User: The target is a bacterial single-stranded DNA-binding protein.

Target sequence: MNKWIGIGRLVSDAELQFTAGKGTAVAKFKIAIDDGYGEHKKTDFIPIILWGKSAENLSSYLTKGTQVAVSGKISTRSWDKQDGTKGYATEITADMYGGIKLLGGKKNKSSSPFDGGNFEEDINPVDDGDCPF

Starting nanobody, numbered sequentially along the chain: QVQLVESGGGLVQAGGSLRLSCAASGFTFSTSSLYWYRQAPGKEREWVAAILSGGGNPRYADSVKGRFTISRDNAKNTVYLQMNSLKPEDTAVYYCNVREPVSLDGYEEYWGQGTQVTVSA

Modelled complex:
Amino acid sequence: MNKWIGIGRLVSDAELQFTAGKGTAVAKFKIAIDDGYGEHKKTDFIPIILWGKSAENLSSYLTKGTQVAVSGKISTRSWDKQDGTKGYATEITADMYGGIKLLGGKKNKSSSPFDGGNFEEDINPVDDGDCPF
Amino acid sequence: QVQLVESGGGLVQAGGSLRLSCAASGFTFSTSSLYWYRQAPGKEREWVAAILSGGGNPRYADSVKGRFTISRDNAKNTVYLQMNSLKPEDTAVYYCNVREPVSLDGYEEYWGQGTQVTVSA
């Protein structure tokens, strides 16, 4: 079984690309996940890969500061470097169906007319049990 | 009922330009992602360009980047492909493709019948 679940905020806008030939959408982004308290707080930056229909439909919403829940699997890749050693990367491949849930607007102030420091969920009446749209 | 009608294809000399149009109806155009694909004889259909519903940066296959420009006119329900500096390898049937979101994880996909583009040496 290979399963990863996490909640975090995008550190930058997702990069949307399309594969040569078939034109399959892929969105790449990192999320910041905080752990701990006070001076012992630790932030992990987790690379996420999202494929296909979800990448297309969600990419415009996957912006810096957006909070998301991610369900997927840990994937590794390796390649041969020019110096004869191997390179490695570990990424989360989001589940093709239901692997991303938008949890609300940006945490950072967006200079909106809404209450300052408040989350923007009140203007986006999203129930915890509903799809973010 | 969804309808996609491509036009603007034809014969052009290498280095020339063409503008393709795809007129669309029967779906919510402004929220749909719009694509151009092409298929040369004996080859698989390949992606050329995309423009998403959010009006963000268009995307292009490496083989056409810098030469082709995709655009959309939501008032006319039309997507365009401006093709400049055409090469013989651009010869293909060009297809309009629409992906209309039906959920966060899914879309309905529609294809036009295609328009022929022929680039002579």

Advisor: All structures and binding changes described here are computational predictions, not measurements.

User: The first trial changes the binder's S to R at position 33 and A to L at position 50. What happens?

Advisor: The pair ranks far lower than the starting design. Originally, S33 in CDR1 only grazes the target's E56, while A50 in CDR2 rests against the target's F18. The variant has no reliable predicted pose. The larger side chains may crowd the interface, but their effects cannot be separated.

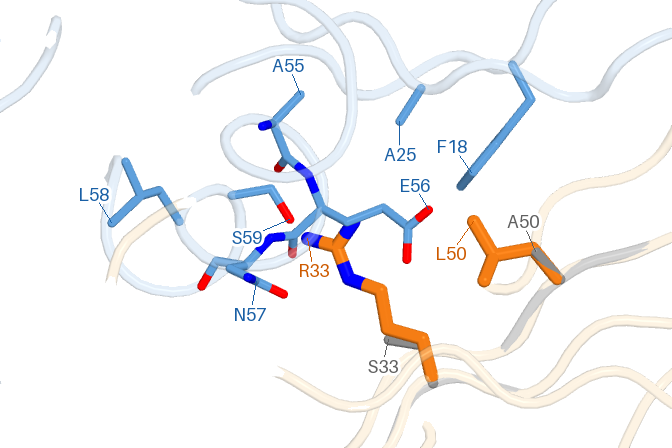
S to R at position 33 and A to L at position 50, overlaid on the earlier pose near target F18 and E56, with old side chains gray, new ones orange and target residues blue. The close-ups each come from a single predicted structure, whose polar contacts are dashed; the text follows the consensus of the predictions, so the two can differ.

User: What about L to P at position 52, R to K at position 99 and D to S at position 105?

Advisor: Predicted binding is greatly reduced, so the starting design remains the running best. There, L52 contacts target L16, R99 forms a salt bridge with target E56, and D105 hydrogen-bonds to target S54 while lying against Y97. The variant cannot be placed with confidence. Proline restricts the backbone, lysine has different bonding geometry from arginine, and serine is shorter than aspartate and uncharged, so any of them could be responsible.

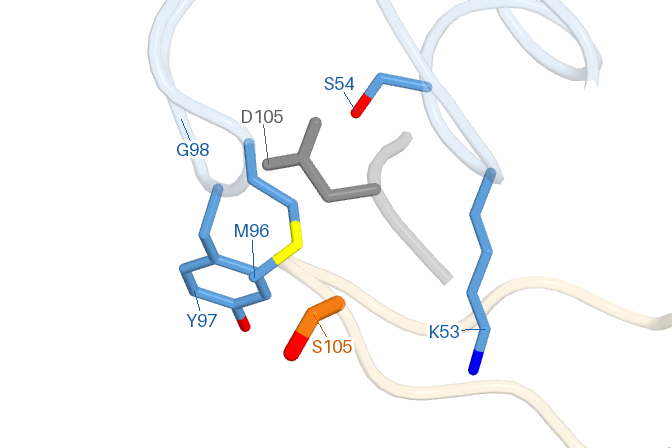
D to S at position 105, overlaid on the earlier pose near target S54 and Y97.

User: How do N to L at position 57, L to A at position 104 and G to S at position 106 fare?

Advisor: They rank higher and give a new running best. In CDR3, A104 keeps leucine's contact with target L58 and adds target F114, perhaps because a smaller side chain lets the loop settle closer. S106 preserves glycine's backbone hydrogen bond to target N57. The binder's own position 57, in CDR2, has no stable contact before or after, though its L52 now also meets target E56. No single mutation can be credited.

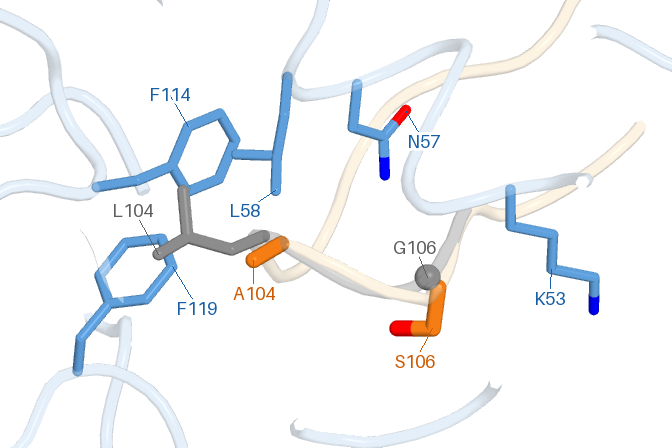
L to A at position 104 and G to S at position 106, with the old binder overlaid on the new pose near target N57, L58 and F114.

User: And L to M at position 52?

Advisor: This mutation is predicted to strengthen binding and is carried forward. Methionine touches the same target residues as leucine: L16, F18 and E56. Elsewhere, the binder's Y107 gains a hydrogen bond to target E56. A flexible, unbranched hydrophobic side chain may fit this patch more comfortably and allow its neighbors to adjust.

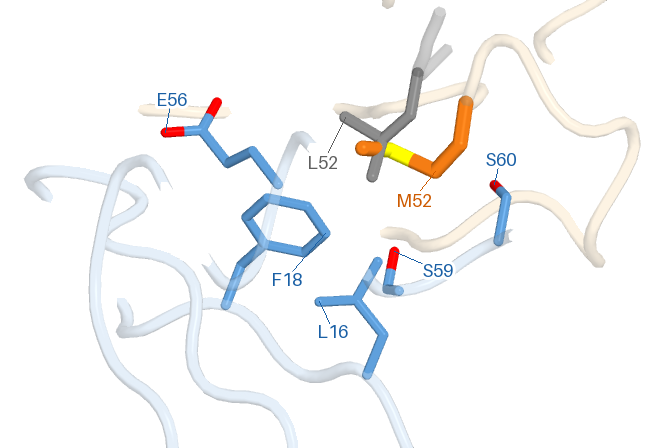
L to M at position 52, beside target L16, F18 and E56.

User: What does L to G at position 34 do?

Advisor: Predicted binding is essentially unchanged, and the running best keeps its leucine. Neither side chain at this CDR1 position makes lasting contact with the target, which is consistent with the lack of effect.

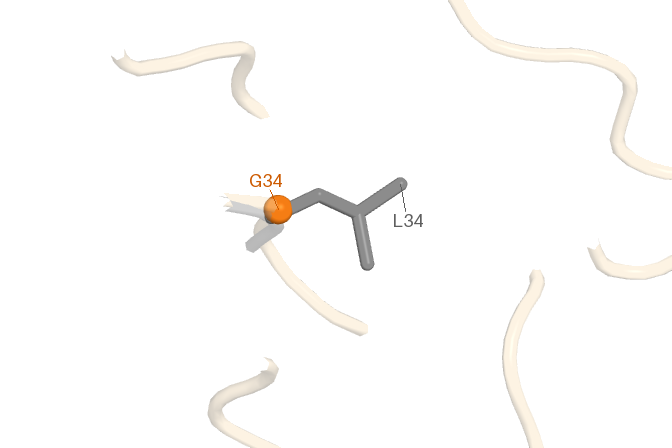
L to G at position 34, with no target residue close enough to draw.

User: Suppose we change G to N at position 55 and S to N at position 103.

Advisor: The combination is computed to be strongly unfavorable and is dropped. In the running best, G55 in CDR2 just brushes target S60, and S103 in CDR3 hydrogen-bonds through its backbone to target N57. The variant yields no trustworthy pose. Those contacts do not explain the loss, since asparagine could in principle make the same backbone bond.

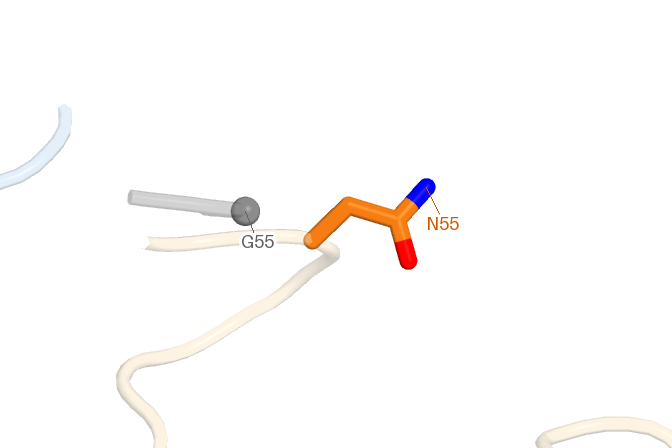
G to N at position 55, overlaid on the earlier pose with no target residue in range.

User: What happens with M to Y at position 52?

Advisor: It ranks far lower, so methionine stays. M52 nestles against target L16, F18 and E56, whereas the tyrosine variant has no dependable pose. Since both leucine and methionine are accommodated, the likely problem is a broad, rigid ring in a space suited to aliphatic side chains.

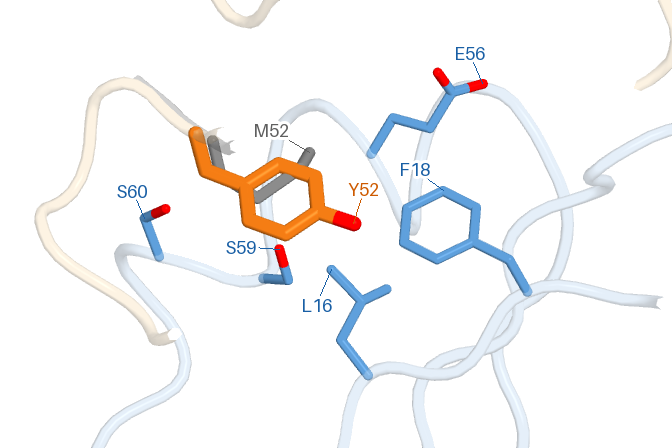
M to Y at position 52, overlaid on the earlier pose beside target L16, F18 and E56.

User: How about G to S at position 55?

Advisor: Predicted binding is sharply reduced, and the mutation is not kept. Glycine makes only glancing contact with target S60, and with serine the binder's placement becomes uncertain. So faint a contact does not account for so large a drop. The shape of CDR2 in this particular design may be sensitive, but that is only an inference.

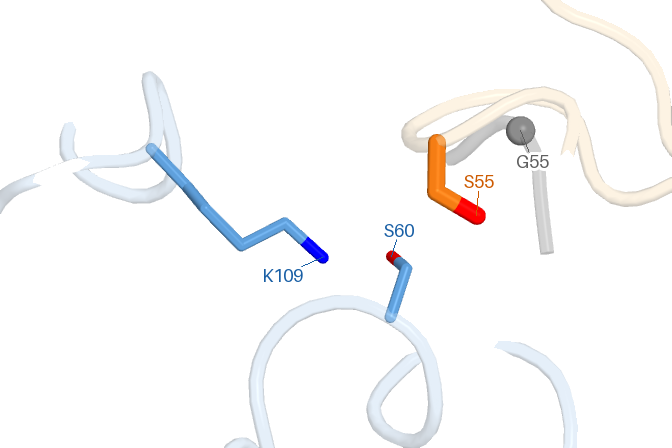
G to S at position 55, near target S60 and K109.

User: What of S to Y at position 33 with Y to K at position 107?

Advisor: Together they are predicted to weaken binding greatly, leaving the running best as it is. S33 has no consistent target contact, but Y107 in CDR3 lies against target K53 and E56 and hydrogen-bonds to E56. No convincing pose emerges for the variant. Lysine gives up the ring and brings a positive charge near target K53, although extra bulk at position 33 could also be the cause.

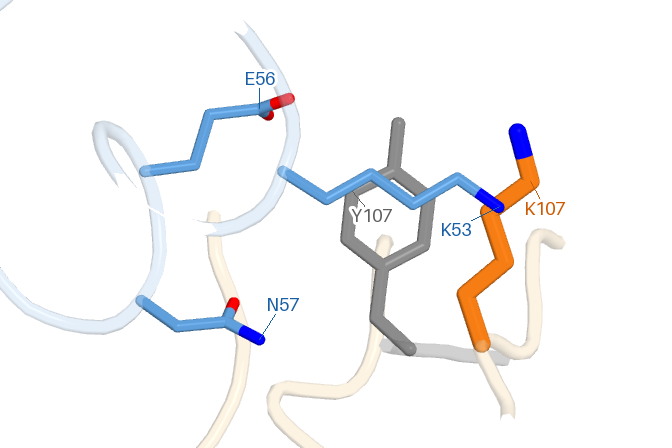
Y to K at position 107, overlaid on the earlier pose near target K53, E56 and N57.

User: What if L to G at position 34 is paired with P to R at position 58?

Advisor: Predicted binding is improved, and both mutations enter the running best. Neither position holds a steady target contact before or after, but the binder's L57 now packs against target L16. Glycine at position 34 was neutral alone, which points to R58 or to the combination. Removing proline may free the end of CDR2 so that the neighboring leucine can reach a hydrophobic partner.

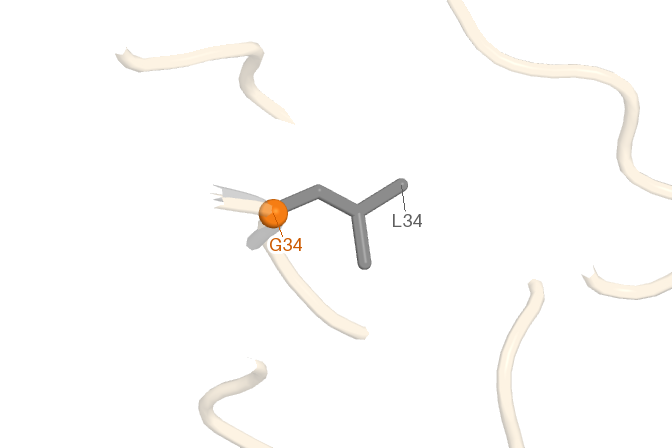
L to G at position 34, with no target residue near enough to show.

User: Consider R to N at position 99, P to Q at position 101 and Y to Q at position 107.

Advisor: This set ranks much lower and is discarded. In the running best, R99 forms the salt bridge to target E56, P101 rests on target N57 and F114, and Y107 contacts target K53 and hydrogen-bonds to E56. The variant's pose is unresolved. Neutral amides cannot form a salt bridge and offer less nonpolar surface than the rings, which plausibly explains the result without singling out one mutation.

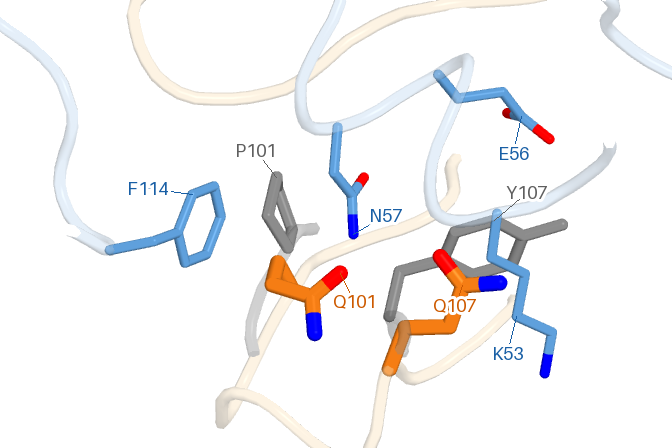
Y to Q at position 107 and P to Q at position 101, overlaid on the earlier pose near target K53, E56, N57 and F114.

User: And P to G at position 101 with S to I at position 103?

Advisor: These are computed to be highly unfavorable, so neither is kept. P101 packs against target N57 and F114, and the backbone of S103 bonds to that same asparagine. With the mutations, no pose is predicted confidently. Glycine may loosen a loop that proline holds in shape, or branched, hydrophobic isoleucine may fit poorly.

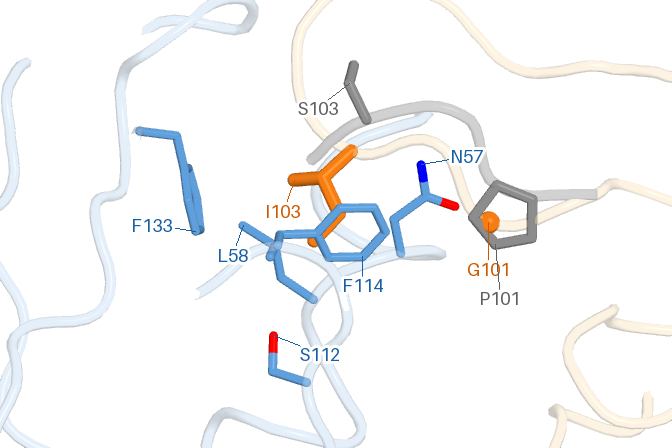
S to I at position 103 and P to G at position 101, overlaid on the earlier pose near target N57, L58 and F114.

User: What comes of G to S at position 54 and V to Y at position 102?

Advisor: The variant ranks about level with the running best, which stays. In CDR2, serine loses glycine's fleeting contact with target S60. In CDR3, tyrosine just reaches target F114, where valine had no stable partner. Both positions appear peripheral to the interface.

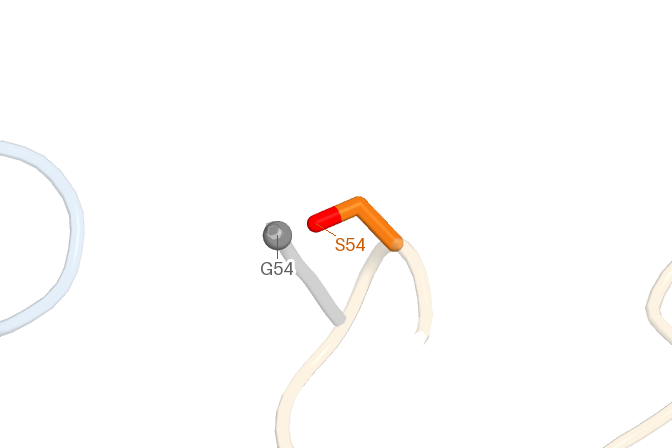
G to S at position 54, with no target residue within drawing distance.

User: How does S to N at position 103 do alone?

Advisor: It leaves predicted binding about the same and is not adopted. N103 makes the same backbone hydrogen bond to target N57 as serine does. That bond uses the main chain, which probably explains why either small polar residue serves.

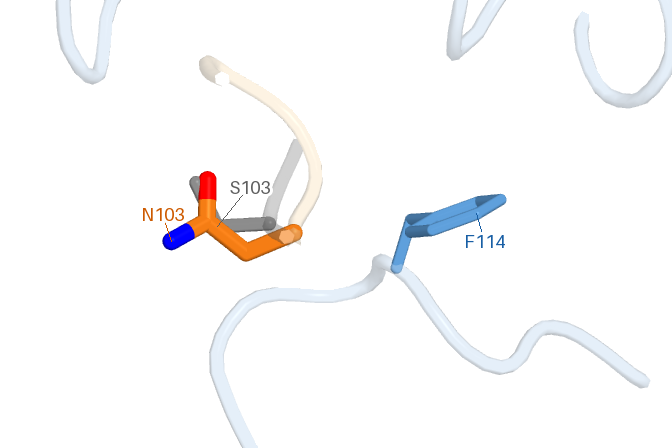
S to N at position 103, near target F114.

User: And S to N at position 103 together with E to N at position 108?

Advisor: The pair is computed to be favorable and becomes the running best. N103 retains the backbone bond to target N57, while position 108 in CDR3 has no persistent target contact as either residue. Because N103 alone was neutral, the gain presumably involves removing the negative charge at position 108, alone or in combination. The contacts do not show why.

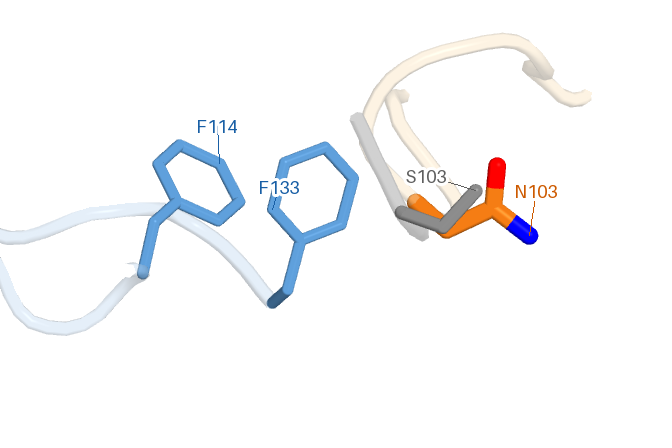
S to N at position 103, near target F114 and F133.

User: What about S to A at position 53, G to N at position 55 and V to I at position 102?

Advisor: Predicted binding shows no real change, so the running best stands. N55 packs against target S60, where glycine now has no steady contact. I102 loses valine's marginal touch on target F133, and position 53 in CDR2 has no regular partner either way. These shifts at the rim seem to matter little, or to cancel.

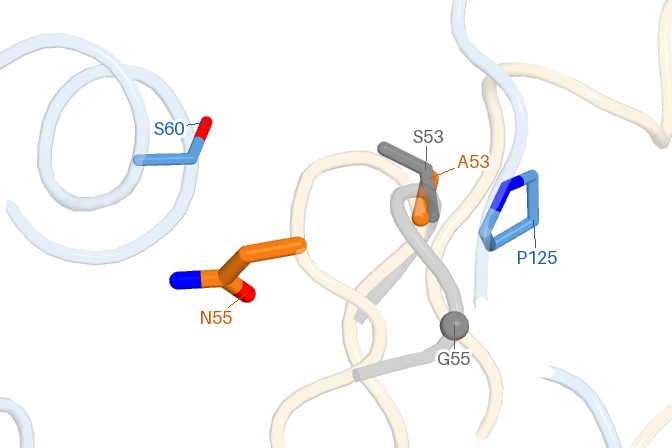
G to N at position 55 and S to A at position 53, with the old binder overlaid on the new pose near target S60 and P125.

User: What does G to N at position 55 do by itself?

Advisor: It ranks about the same and is not carried forward. N55 again meets target S60, and the binder's D105 picks up a hydrogen bond to target S54, so added contacts need not raise the ranking. Asparagines at positions 55 and 103 now coexist without penalty, although they ranked far lower in an earlier design. Their effect seems to depend on the surrounding sequence.

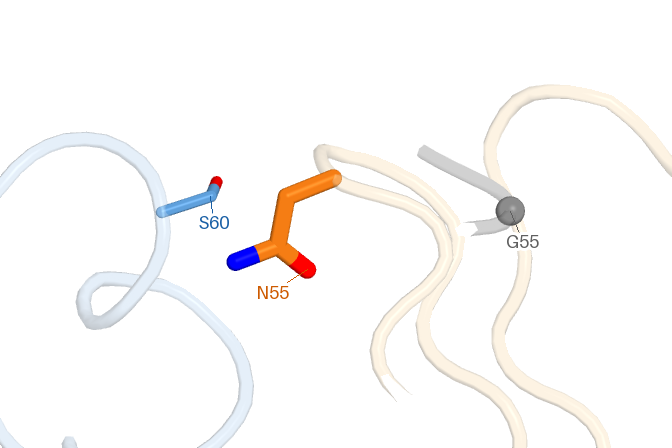
G to N at position 55, with the old binder overlaid on the new pose near target S60.

User: Which design ranks highest overall?

Advisor: The one from trial 15, which ranks far higher than the start and has a confidently predicted interface. It carries G34, M52, L57, R58, N103, A104, S106 and N108.

Final sequence: QVQLVESGGGLVQAGGSLRLSCAASGFTFSTSSGYWYRQAPGKEREWVAAIMSGGGLRRYADSVKGRFTISRDNAKNTVYLQMNSLKPEDTAVYYCNVREPVNADSYNEYWGQGTQVTVSA

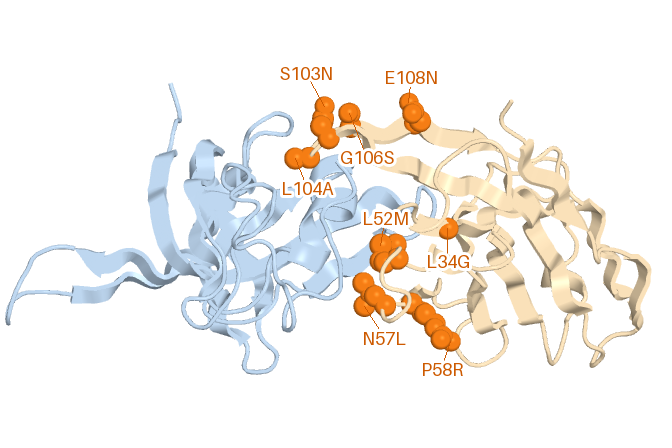
The final complex, with the target pale blue, the binder pale orange and side chains that differ from the start as orange spheres.

User: What does this target want from a binder?

Advisor: The predictions favor close packing on the target strand bearing L16 and F18. The binder's Y35, W47, A50 and R59 gather around F18, while aliphatic M52 and L57 cover L16. Hydrogen bonds to the target's backbone come from the binder's R59, Y37 and W47, reaching L16, K22 and G21 respectively.

On the target helix, the predictions favor a positive charge and hydroxyl groups around E56, supplied by the binder's R99, Y35 and Y107. CDR3 presents P101 and the backbones of N103 and S106 to target N57, a small A104 to target L58, and D105 to target Y97 and G98.

The predictions argue against tyrosine at binder position 52, and position 55 is risky in some backgrounds and offers no gain in others. Enlarging positions 33 or 50, or replacing R99, P101, D105 or Y107, also calls for caution, though those mutations ranked lower only in combinations.